# Designing a minibinder against a PBS lyase

A phenylalanine sits one residue short of the end of this target, a PBS lyase from Pseudomonadota. It closes a beta strand that, with a neighbouring patch of helices, forms the site for a 93-residue minibinder.

Target sequence: MKMLESDINDLLDKLDGLGSDQEFYAARELGKLGDKLPTLLLKKYQTSRKWQARCSCVFHSIRFARVVDEAVQLGVQALSDKSKVVRYRACMLLACSLNANALSALKELEANATDTETRANAHAAIDAIEHQNSNYFVDRTHSGKVKLEFD

Starting binder: REIELGSIDMIELMTDEELLDLLRDSLRRIAAILGEPRPGAFVTVAVEAPSLSEPYRKSIPAADLFDEEELDAVAREYLVAIRKHIRAIRASQ

Backbone model:
Amino acid sequence: MKMLESDINDLLDKLDGLGSDQEFYAARELGKLGDKLPTLLLKKYQTSRKWQARCSCVFHSIRFARVVDEAVQLGVQALSDKSKVVRYRACMLLACSLNANALSALKELEANATDTETRANAHAAIDAIEHQNSNYFVDRTHSGKVKLEFD
Amino acid sequence: REIELGSIDMIELMTDEELLDLLRDSLRRIAAILGEPRPGAFVTVAVEAPSLSEPYRKSIPAADLFDEEELDAVAREYLVAIRKHIRAIRASQ
Repeated sequence: MKMLESDINDLLDKLDGLGSDQEFYAARELGKLGDKLPTLLLKKYQTSRKWQARCSCVFHSIRFARVVDEAVQLGVQALSDKSKVVRYRACMLLACSLNANALSALKELEANATDTETRANAHAAIDAIEHQNSNYFVDRTHSGKVKLEFD
Repeated sequence: REIELGSIDMIELMTDEELLDLLRDSLRRIAAILGEPRPGAFVTVAVEAPSLSEPYRKSIPAADLFDEEELDAVAREYLVAIRKHIRAIRASQ
């Protein structure tokens, strides 16, 4: 079924970074665009004033980072975002991409960032890419964890 | 004792099938460690985040891990609980 441009724009507007069911529903529907979606998220990132919306664009691009160049482009641009949370998501995107072309930007961020958290996240993303394993990316400051307890 | 399943961000990137396989494998490991069903023992999924004073938790009797159909049902219940709690954590940020 072909989506109308107005329907796409309505769905993009729901990517507001609040973590609601509405946001995830919209992301799932936009996923039907396949490899065309990251270009739209890159454009939305570039025009969004709210850090939460920019963060949503980065987060929902992560699943494309291994196959779509525009997703990696978004990740690299977002390394310079004024929000440390957006920079964290950018590091995660690039770690998941395993794309060595991102290393120079990540190394520049690690060297120049003034906050400890951004430097740590850039380091972890470099580590993941150099080991070609996204599981090397660990962030305990913006993310939590899931575990099983017993006994 | 505990088994870490992963960070919230990495789990959000998993498909339901991937997360279900991880849950099954982890629950089977717990059953092997426990060795036999014990009345009154529990296994608990915990979802922790820096924004929470207390983790979100869901417990089931450990005896359920010693029948494959019951273990699979636990894995499916935990998948749903994990997805719900991660969404709640993101909504509060």

In the starting model, two binder strands flanked the target's strand from Lys145 to Phe150, while the binder's first helix lay against the helical patch. All structures and outcomes here were computed, not measured. Every replacement was made in the binder, on the best design so far, which changed only when a mutant was kept.

## Mutant 1

With isoleucine 3 to methionine and alanine 91 to tyrosine, the predicted change in binding was essentially none. Met3 preserved the backbone hydrogen bond to the target's Leu148, which needs no particular side chain. Tyr91 made fuller contact with the target's Gly19, but the binder's Ile8 and Asp9 lost hydrogen bonds to the target's Ser143. Neither replacement was kept.

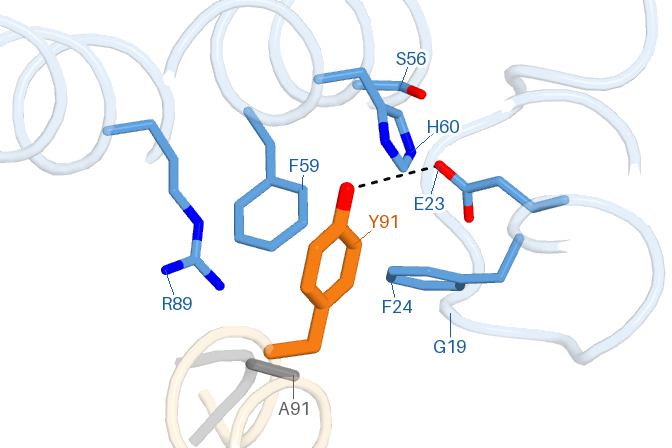
Alanine 91 to tyrosine near the target's Gly19 and Phe24, with the old side chain gray, the new one orange and target residues blue. Here and below, any dashes link polar atoms that lie close in one sampled model; some don't hold up in repeat predictions, and the text doesn't count them.

## Mutant 2

The mutant with valine 43 to proline and arginine 90 to tryptophan showed poorer predicted binding and could not be placed reliably. Val43 had grazed the target's Glu149 and Phe150, and Arg90 had rested on its Phe24. Proline may have disturbed the binder's second strand, though tryptophan's bulk could also have been responsible.

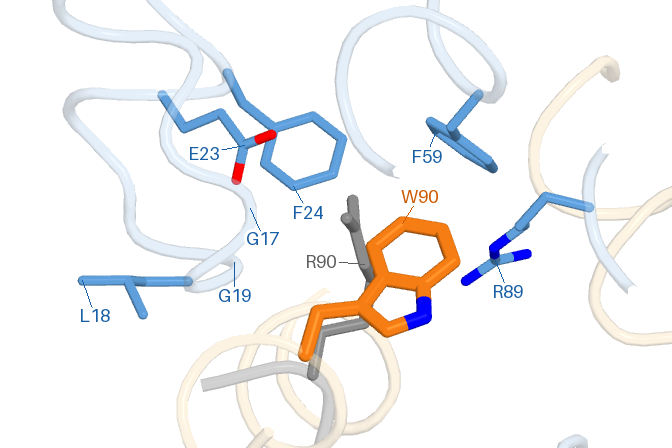
Arginine 90 to tryptophan, overlaid on the earlier pose near the target's Phe24 and Arg89.

## Mutant 3

After leucine 5 to lysine and serine 7 to aspartate, predicted binding trailed far behind the starting design, with no dependable pose. Leu5 had nestled against the target's Val146 and Leu148, whereas Ser7 was peripheral. A charge on that greasy surface was the likelier problem, though the pair was not separated.

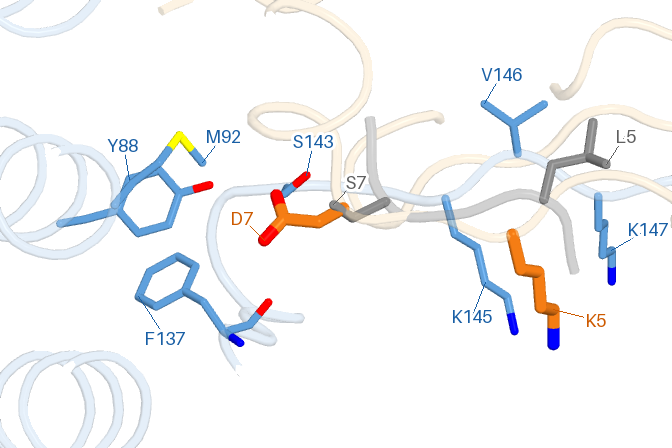
Leucine 5 to lysine and serine 7 to aspartate, overlaid on the earlier pose near the target's Ser143 and Val146.

## Mutant 4

For aspartate 9 to glutamate with valine 45 to glutamine, the predicted change was a large decrease in binding, and the pose became uncertain. Asp9 had hydrogen-bonded to the target's Tyr88 and formed a salt bridge with its Arg89, while Val45 had touched its Leu148. A longer acid and a polar group at a hydrophobic contact could each have hurt.

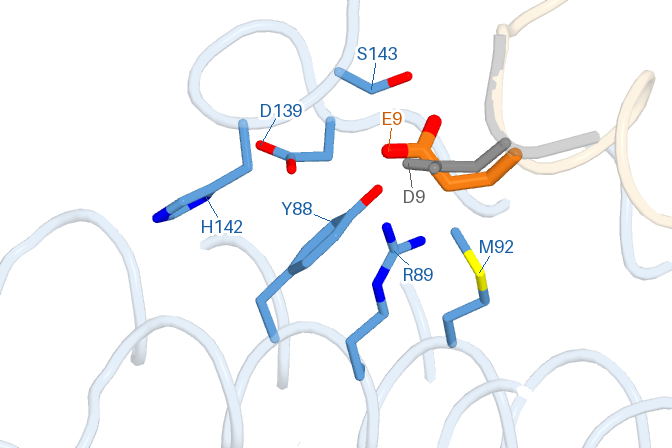
Aspartate 9 to glutamate, overlaid on the earlier pose near the target's Tyr88 and Arg89.

## Mutant 5

The isoleucine 8 to aspartate mutant showed much poorer predicted binding and no trustworthy pose. Ile8 had lain against the target's Gly144 and Lys145. Even with that lysine nearby, an acid was a poor substitute, suggesting that nonpolar packing mattered here.

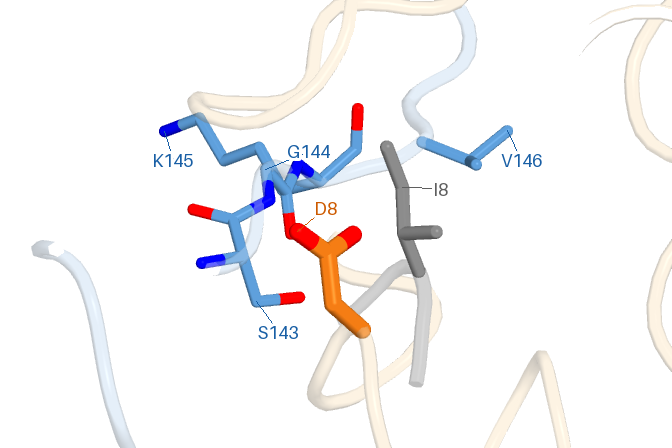
Isoleucine 8 to aspartate, overlaid on the earlier pose near the target's Gly144 and Lys145.

## Mutant 6

With threonine 44 to aspartate and alanine 91 to leucine, predicted binding fell below that of the best design so far, and placement was unreliable. Thr44 had paired its backbone with the target's Glu149, while Ala91 only brushed its Gly19. Aspartate suits strands poorly and might have repelled that glutamate, but it was not tested alone.

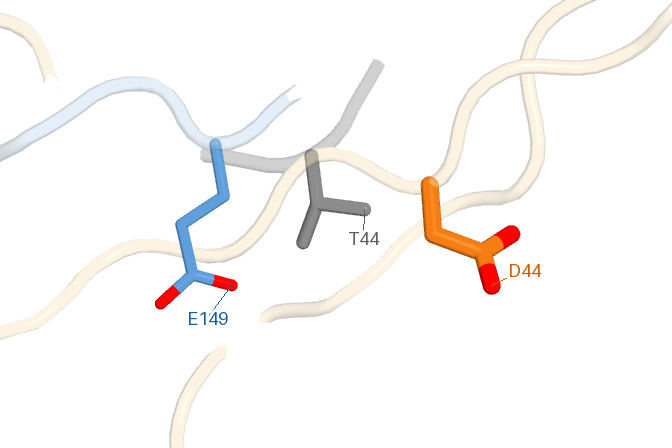
Threonine 44 to aspartate, overlaid on the earlier pose beside the target's Glu149.

## Mutant 7

Arginine 1 to leucine with threonine 44 to valine brought a large predicted decrease in binding, without a convincing pose. Arg1 had lain on the target's Phe150, and both old residues had made backbone bonds to the target's strand. Leucine and valine can make those bonds too, so the contacts left the drop unexplained.

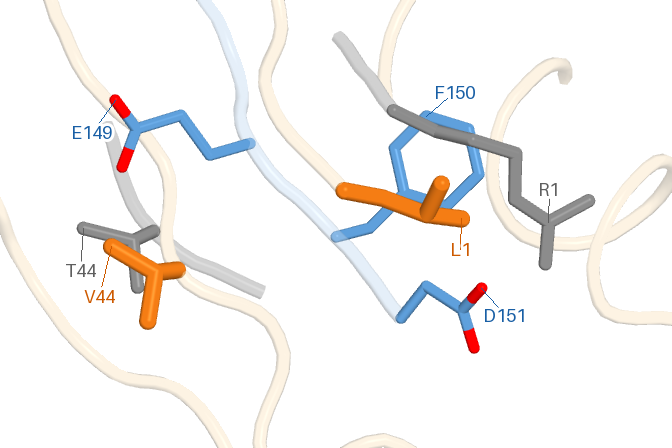
Arginine 1 to leucine and threonine 44 to valine, overlaid on the earlier pose near the target's Glu149 and Phe150.

## Mutant 8

The mutant with arginine 1 to asparagine and isoleucine 82 to arginine showed far poorer predicted binding and no reliable pose. Ile82 had helped cover the target's Val146, where a charge would probably be costly. Losing Arg1's long side chain beside the target's Phe150 may also have contributed.

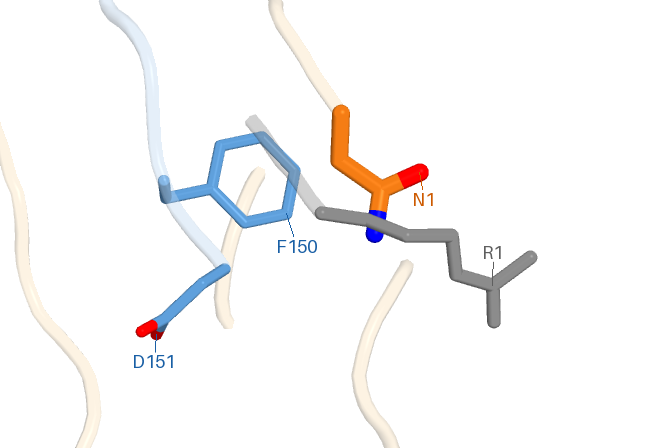
Arginine 1 to asparagine beside the target's Phe150 and Asp151.

## Mutant 9

With glutamate 4 to valine and isoleucine 60 to lysine, predicted binding surpassed that of the starting design, and both were kept. The contacts offered little explanation: Glu4 had leaned on the target's Lys145, Val4 only skimmed its Val146 and Lys147, and position 60 made no lasting contact either way. Valine's preference for strands may have helped, as might lysine's effect on the binder itself.

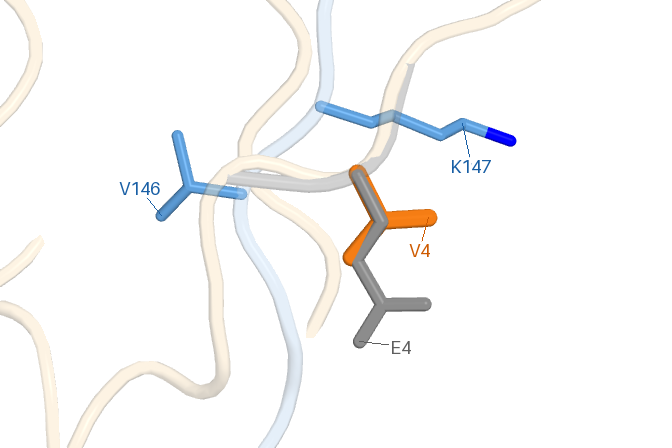
Glutamate 4 to valine beside the target's Val146 and Lys147.

## Mutant 10

For leucine 13 to alanine with phenylalanine 42 to arginine, the predicted change was a decrease in binding. Position 13 lost touch with the target's Ile62, while position 42 went from glancing contacts to a backbone bond with its Asp151. The binder's Asp9 also lost its bonds to the target's Tyr88 and Arg89, which may have outweighed that gain.

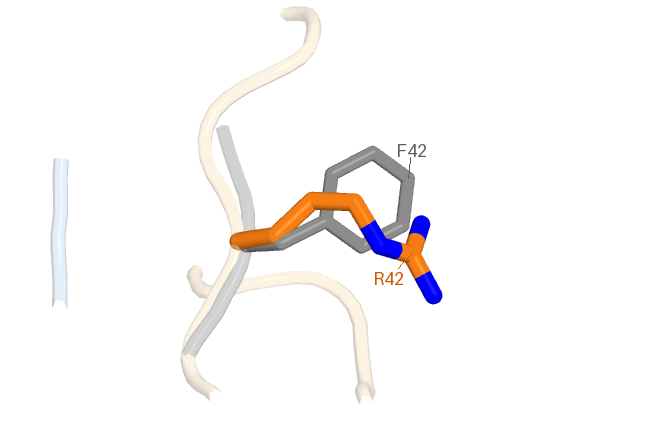
Phenylalanine 42 to arginine, with no target residue close enough to be drawn.

## Mutant 11

The aspartate 9 to glutamate mutant, this time a single replacement, showed much poorer predicted binding. Glu9 left the target's Tyr88, Arg89 and Met92, instead hydrogen-bonding to its Thr141 and approaching the like-charged Asp139. The charge was unchanged, so side-chain length appeared to matter.

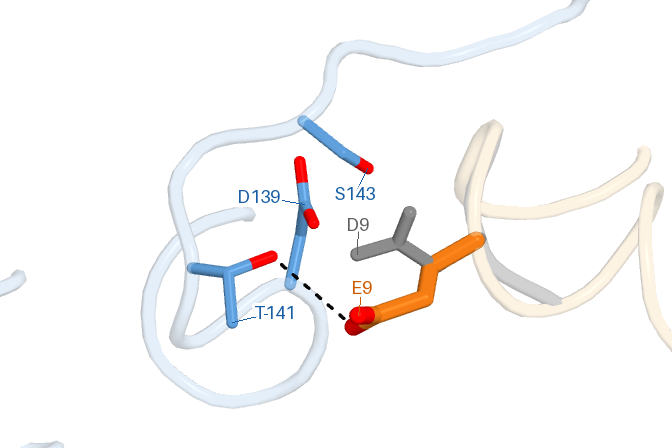
Aspartate 9 to glutamate near the target's Asp139, Thr141 and Ser143.

## Mutant 12

After leucine 13 to alanine and glutamate 18 to glutamine, predicted binding far surpassed that of the best design so far, and both were carried forward. Ala13 touched the target's Phe59 as well as Ile62. Gln18 hydrogen-bonded to the backbone of the target's Arg63, using an amide donor that glutamate lacks. The binder's Val4 and Met10 also gained contacts with the target's Asn135 and Met92, respectively.

The first helix may have settled more snugly, but Ala13 had also been part of the weaker mutant 10, so its benefit, if any, depended on context.

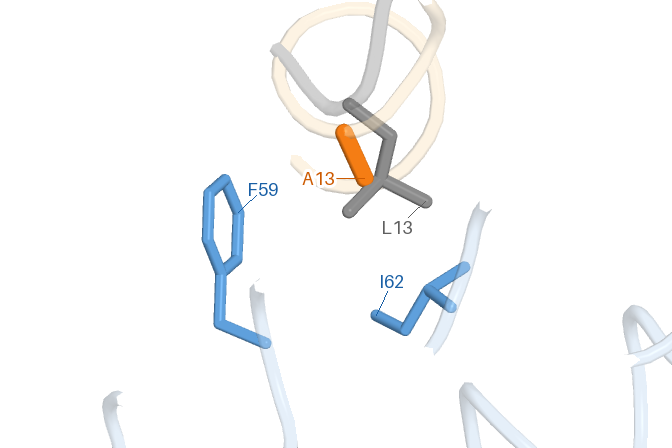
Leucine 13 to alanine beside the target's Phe59 and Ile62.

## Mutant 13

Isoleucine 3 to tyrosine with threonine 44 to serine gave a large predicted decrease in binding. Both positions kept their backbone bonds, to the target's Leu148 and Glu149, but the pose shifted and the binder's Val4 left the target's Asn135. Removing two beta-branched residues may have loosened the strands.

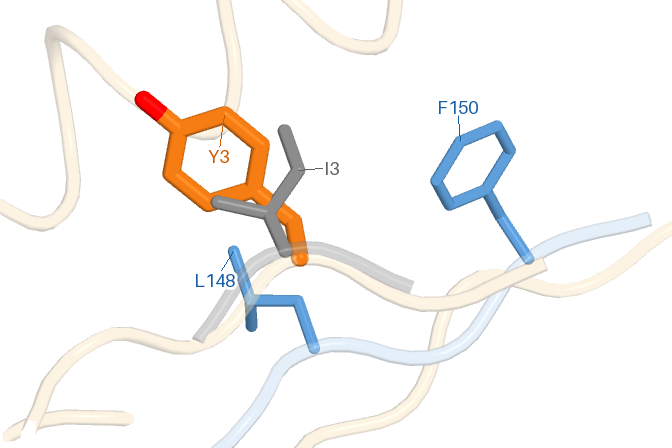
Isoleucine 3 to tyrosine near the target's Leu148 and Phe150.

## Mutant 14

The aspartate 9 to arginine mutant showed far poorer predicted binding and could not be positioned with confidence. Asp9 had hydrogen-bonded to the target's Tyr88 and touched its Met92. Like glutamate, arginine was probably too long, and it also brought a positive charge toward the target's Arg89.

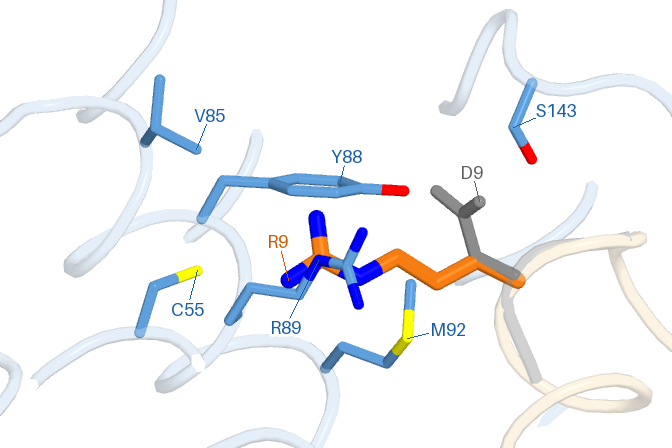
Aspartate 9 to arginine, overlaid on the earlier pose near the target's Tyr88, Arg89 and Met92.

## Mutant 15

With threonine 15 to tryptophan and alanine 46 to lysine, predicted binding lagged far behind the best design so far. Trp15 extended the contact with the target's Arg63 to its Gly31 and Phe64. Lys46 stayed against the target's Lys147 and gained a salt bridge to its Glu149, but the binder's Arg57 lost its own. The new bridge may simply have displaced the old one, and the contacts did not explain so large a drop.

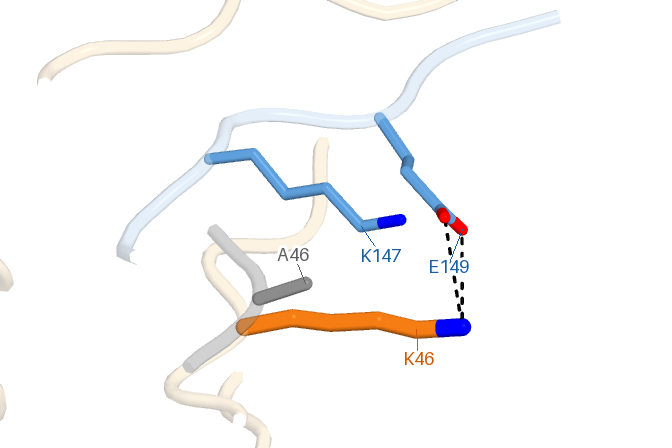
Alanine 46 to lysine beside the target's Lys147 and Glu149.

## Mutant 16

For glutamate 2 to threonine, the predicted change was a large decrease in binding. Thr2 still touched the target's Lys147 but could not replace glutamate's salt bridge to it, and the binder's Val4 came away from the target's Asn135. The bridge was apparently worth more than any repulsion between Glu2 and the target's Glu149.

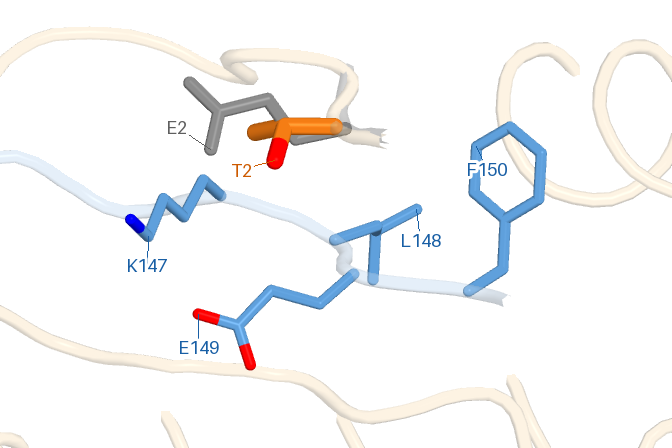
Glutamate 2 to threonine near the target's Lys147 and Glu149.

## Mutant 17

The isoleucine 11 to valine mutant showed better predicted binding and became the best design so far. Both side chains rested on the target's Val146, so the contacts revealed no cause. Perhaps the smaller one fitted more comfortably.

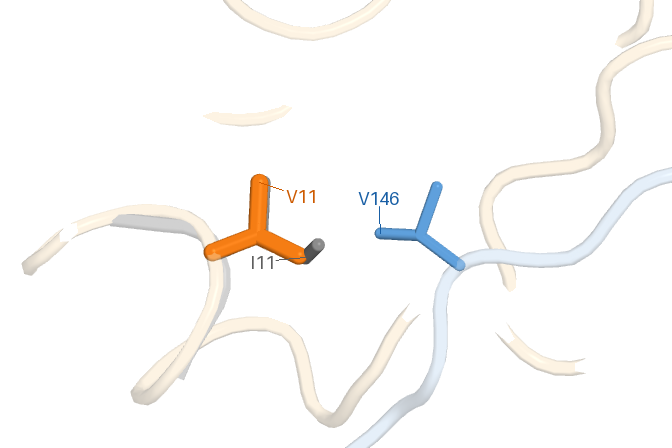
Isoleucine 11 to valine beside the target's Val146.

## Mutant 18

After glutamate 2 to threonine and glutamine 18 back to glutamate, predicted binding fell far short of the best design so far. The salt bridge to the target's Lys147 and the hydrogen bond to its Arg63 backbone both disappeared. Thr2 alone had already been very costly, so the share due to position 18 remained unclear.

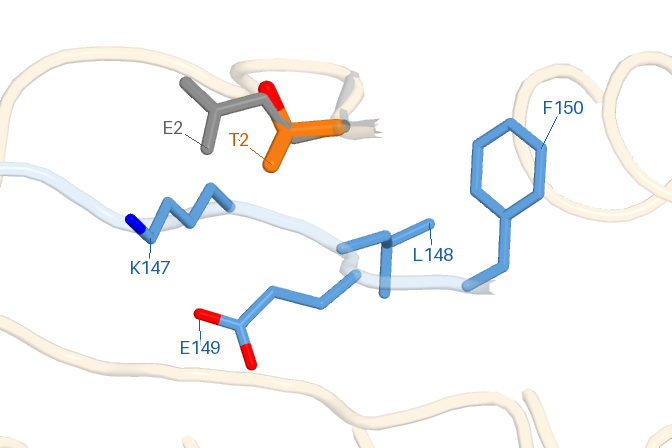
Glutamate 2 to threonine beside the target's Lys147 and Glu149.

## What this target wants from a binder

The best design overall was mutant 17, carrying Val4, Val11, Ala13, Gln18 and Lys60. Its interface was modelled with confidence, and its predicted binding was far better than at the start.

Final binder: REIVLGSIDMVEAMTDEQLLDLLRDSLRRIAAILGEPRPGAFVTVAVEAPSLSEPYRKSKPAADLFDEEELDAVAREYLVAIRKHIRAIRASQ

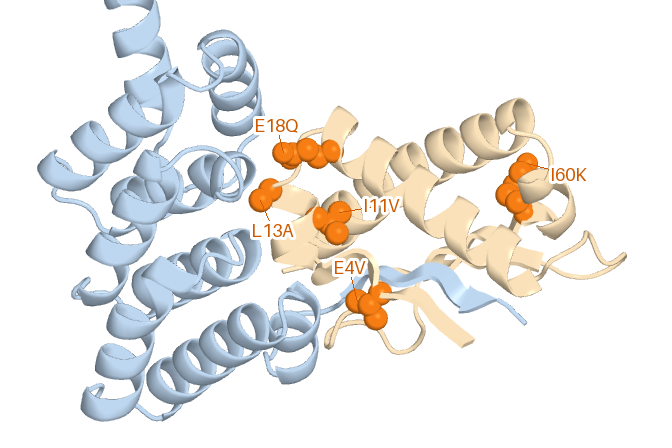
The final complex, with the target pale blue, the binder pale orange and the side chains that differ from the start as orange spheres.

The predictions favored a binder that paired its backbone with both edges of the target's last strand and covered the target's Val146, Leu148 and Phe150 with hydrophobic side chains. The binder's Leu5, Val11, Val45 and Ile82 supplied part of that cover, alongside the untested Leu27, Ile30, Ile33 and Leu34.

Single replacements gave the clearest preferences: nonpolar isoleucine over aspartate at position 8, valine over isoleucine at 11, a short acid at 9 for the target's Tyr88 and Arg89, and glutamate at 2 for its Lys147. Val4 with Lys60, and Ala13 with Gln18, were favored only as pairs.

The predictions argued against charged or polar groups on the hydrophobic cover, longer side chains at position 9, and probably strand-weakening residues at 43 and 44. Extra contacts did not guarantee better predicted binding, particularly when established ones were lost along the way.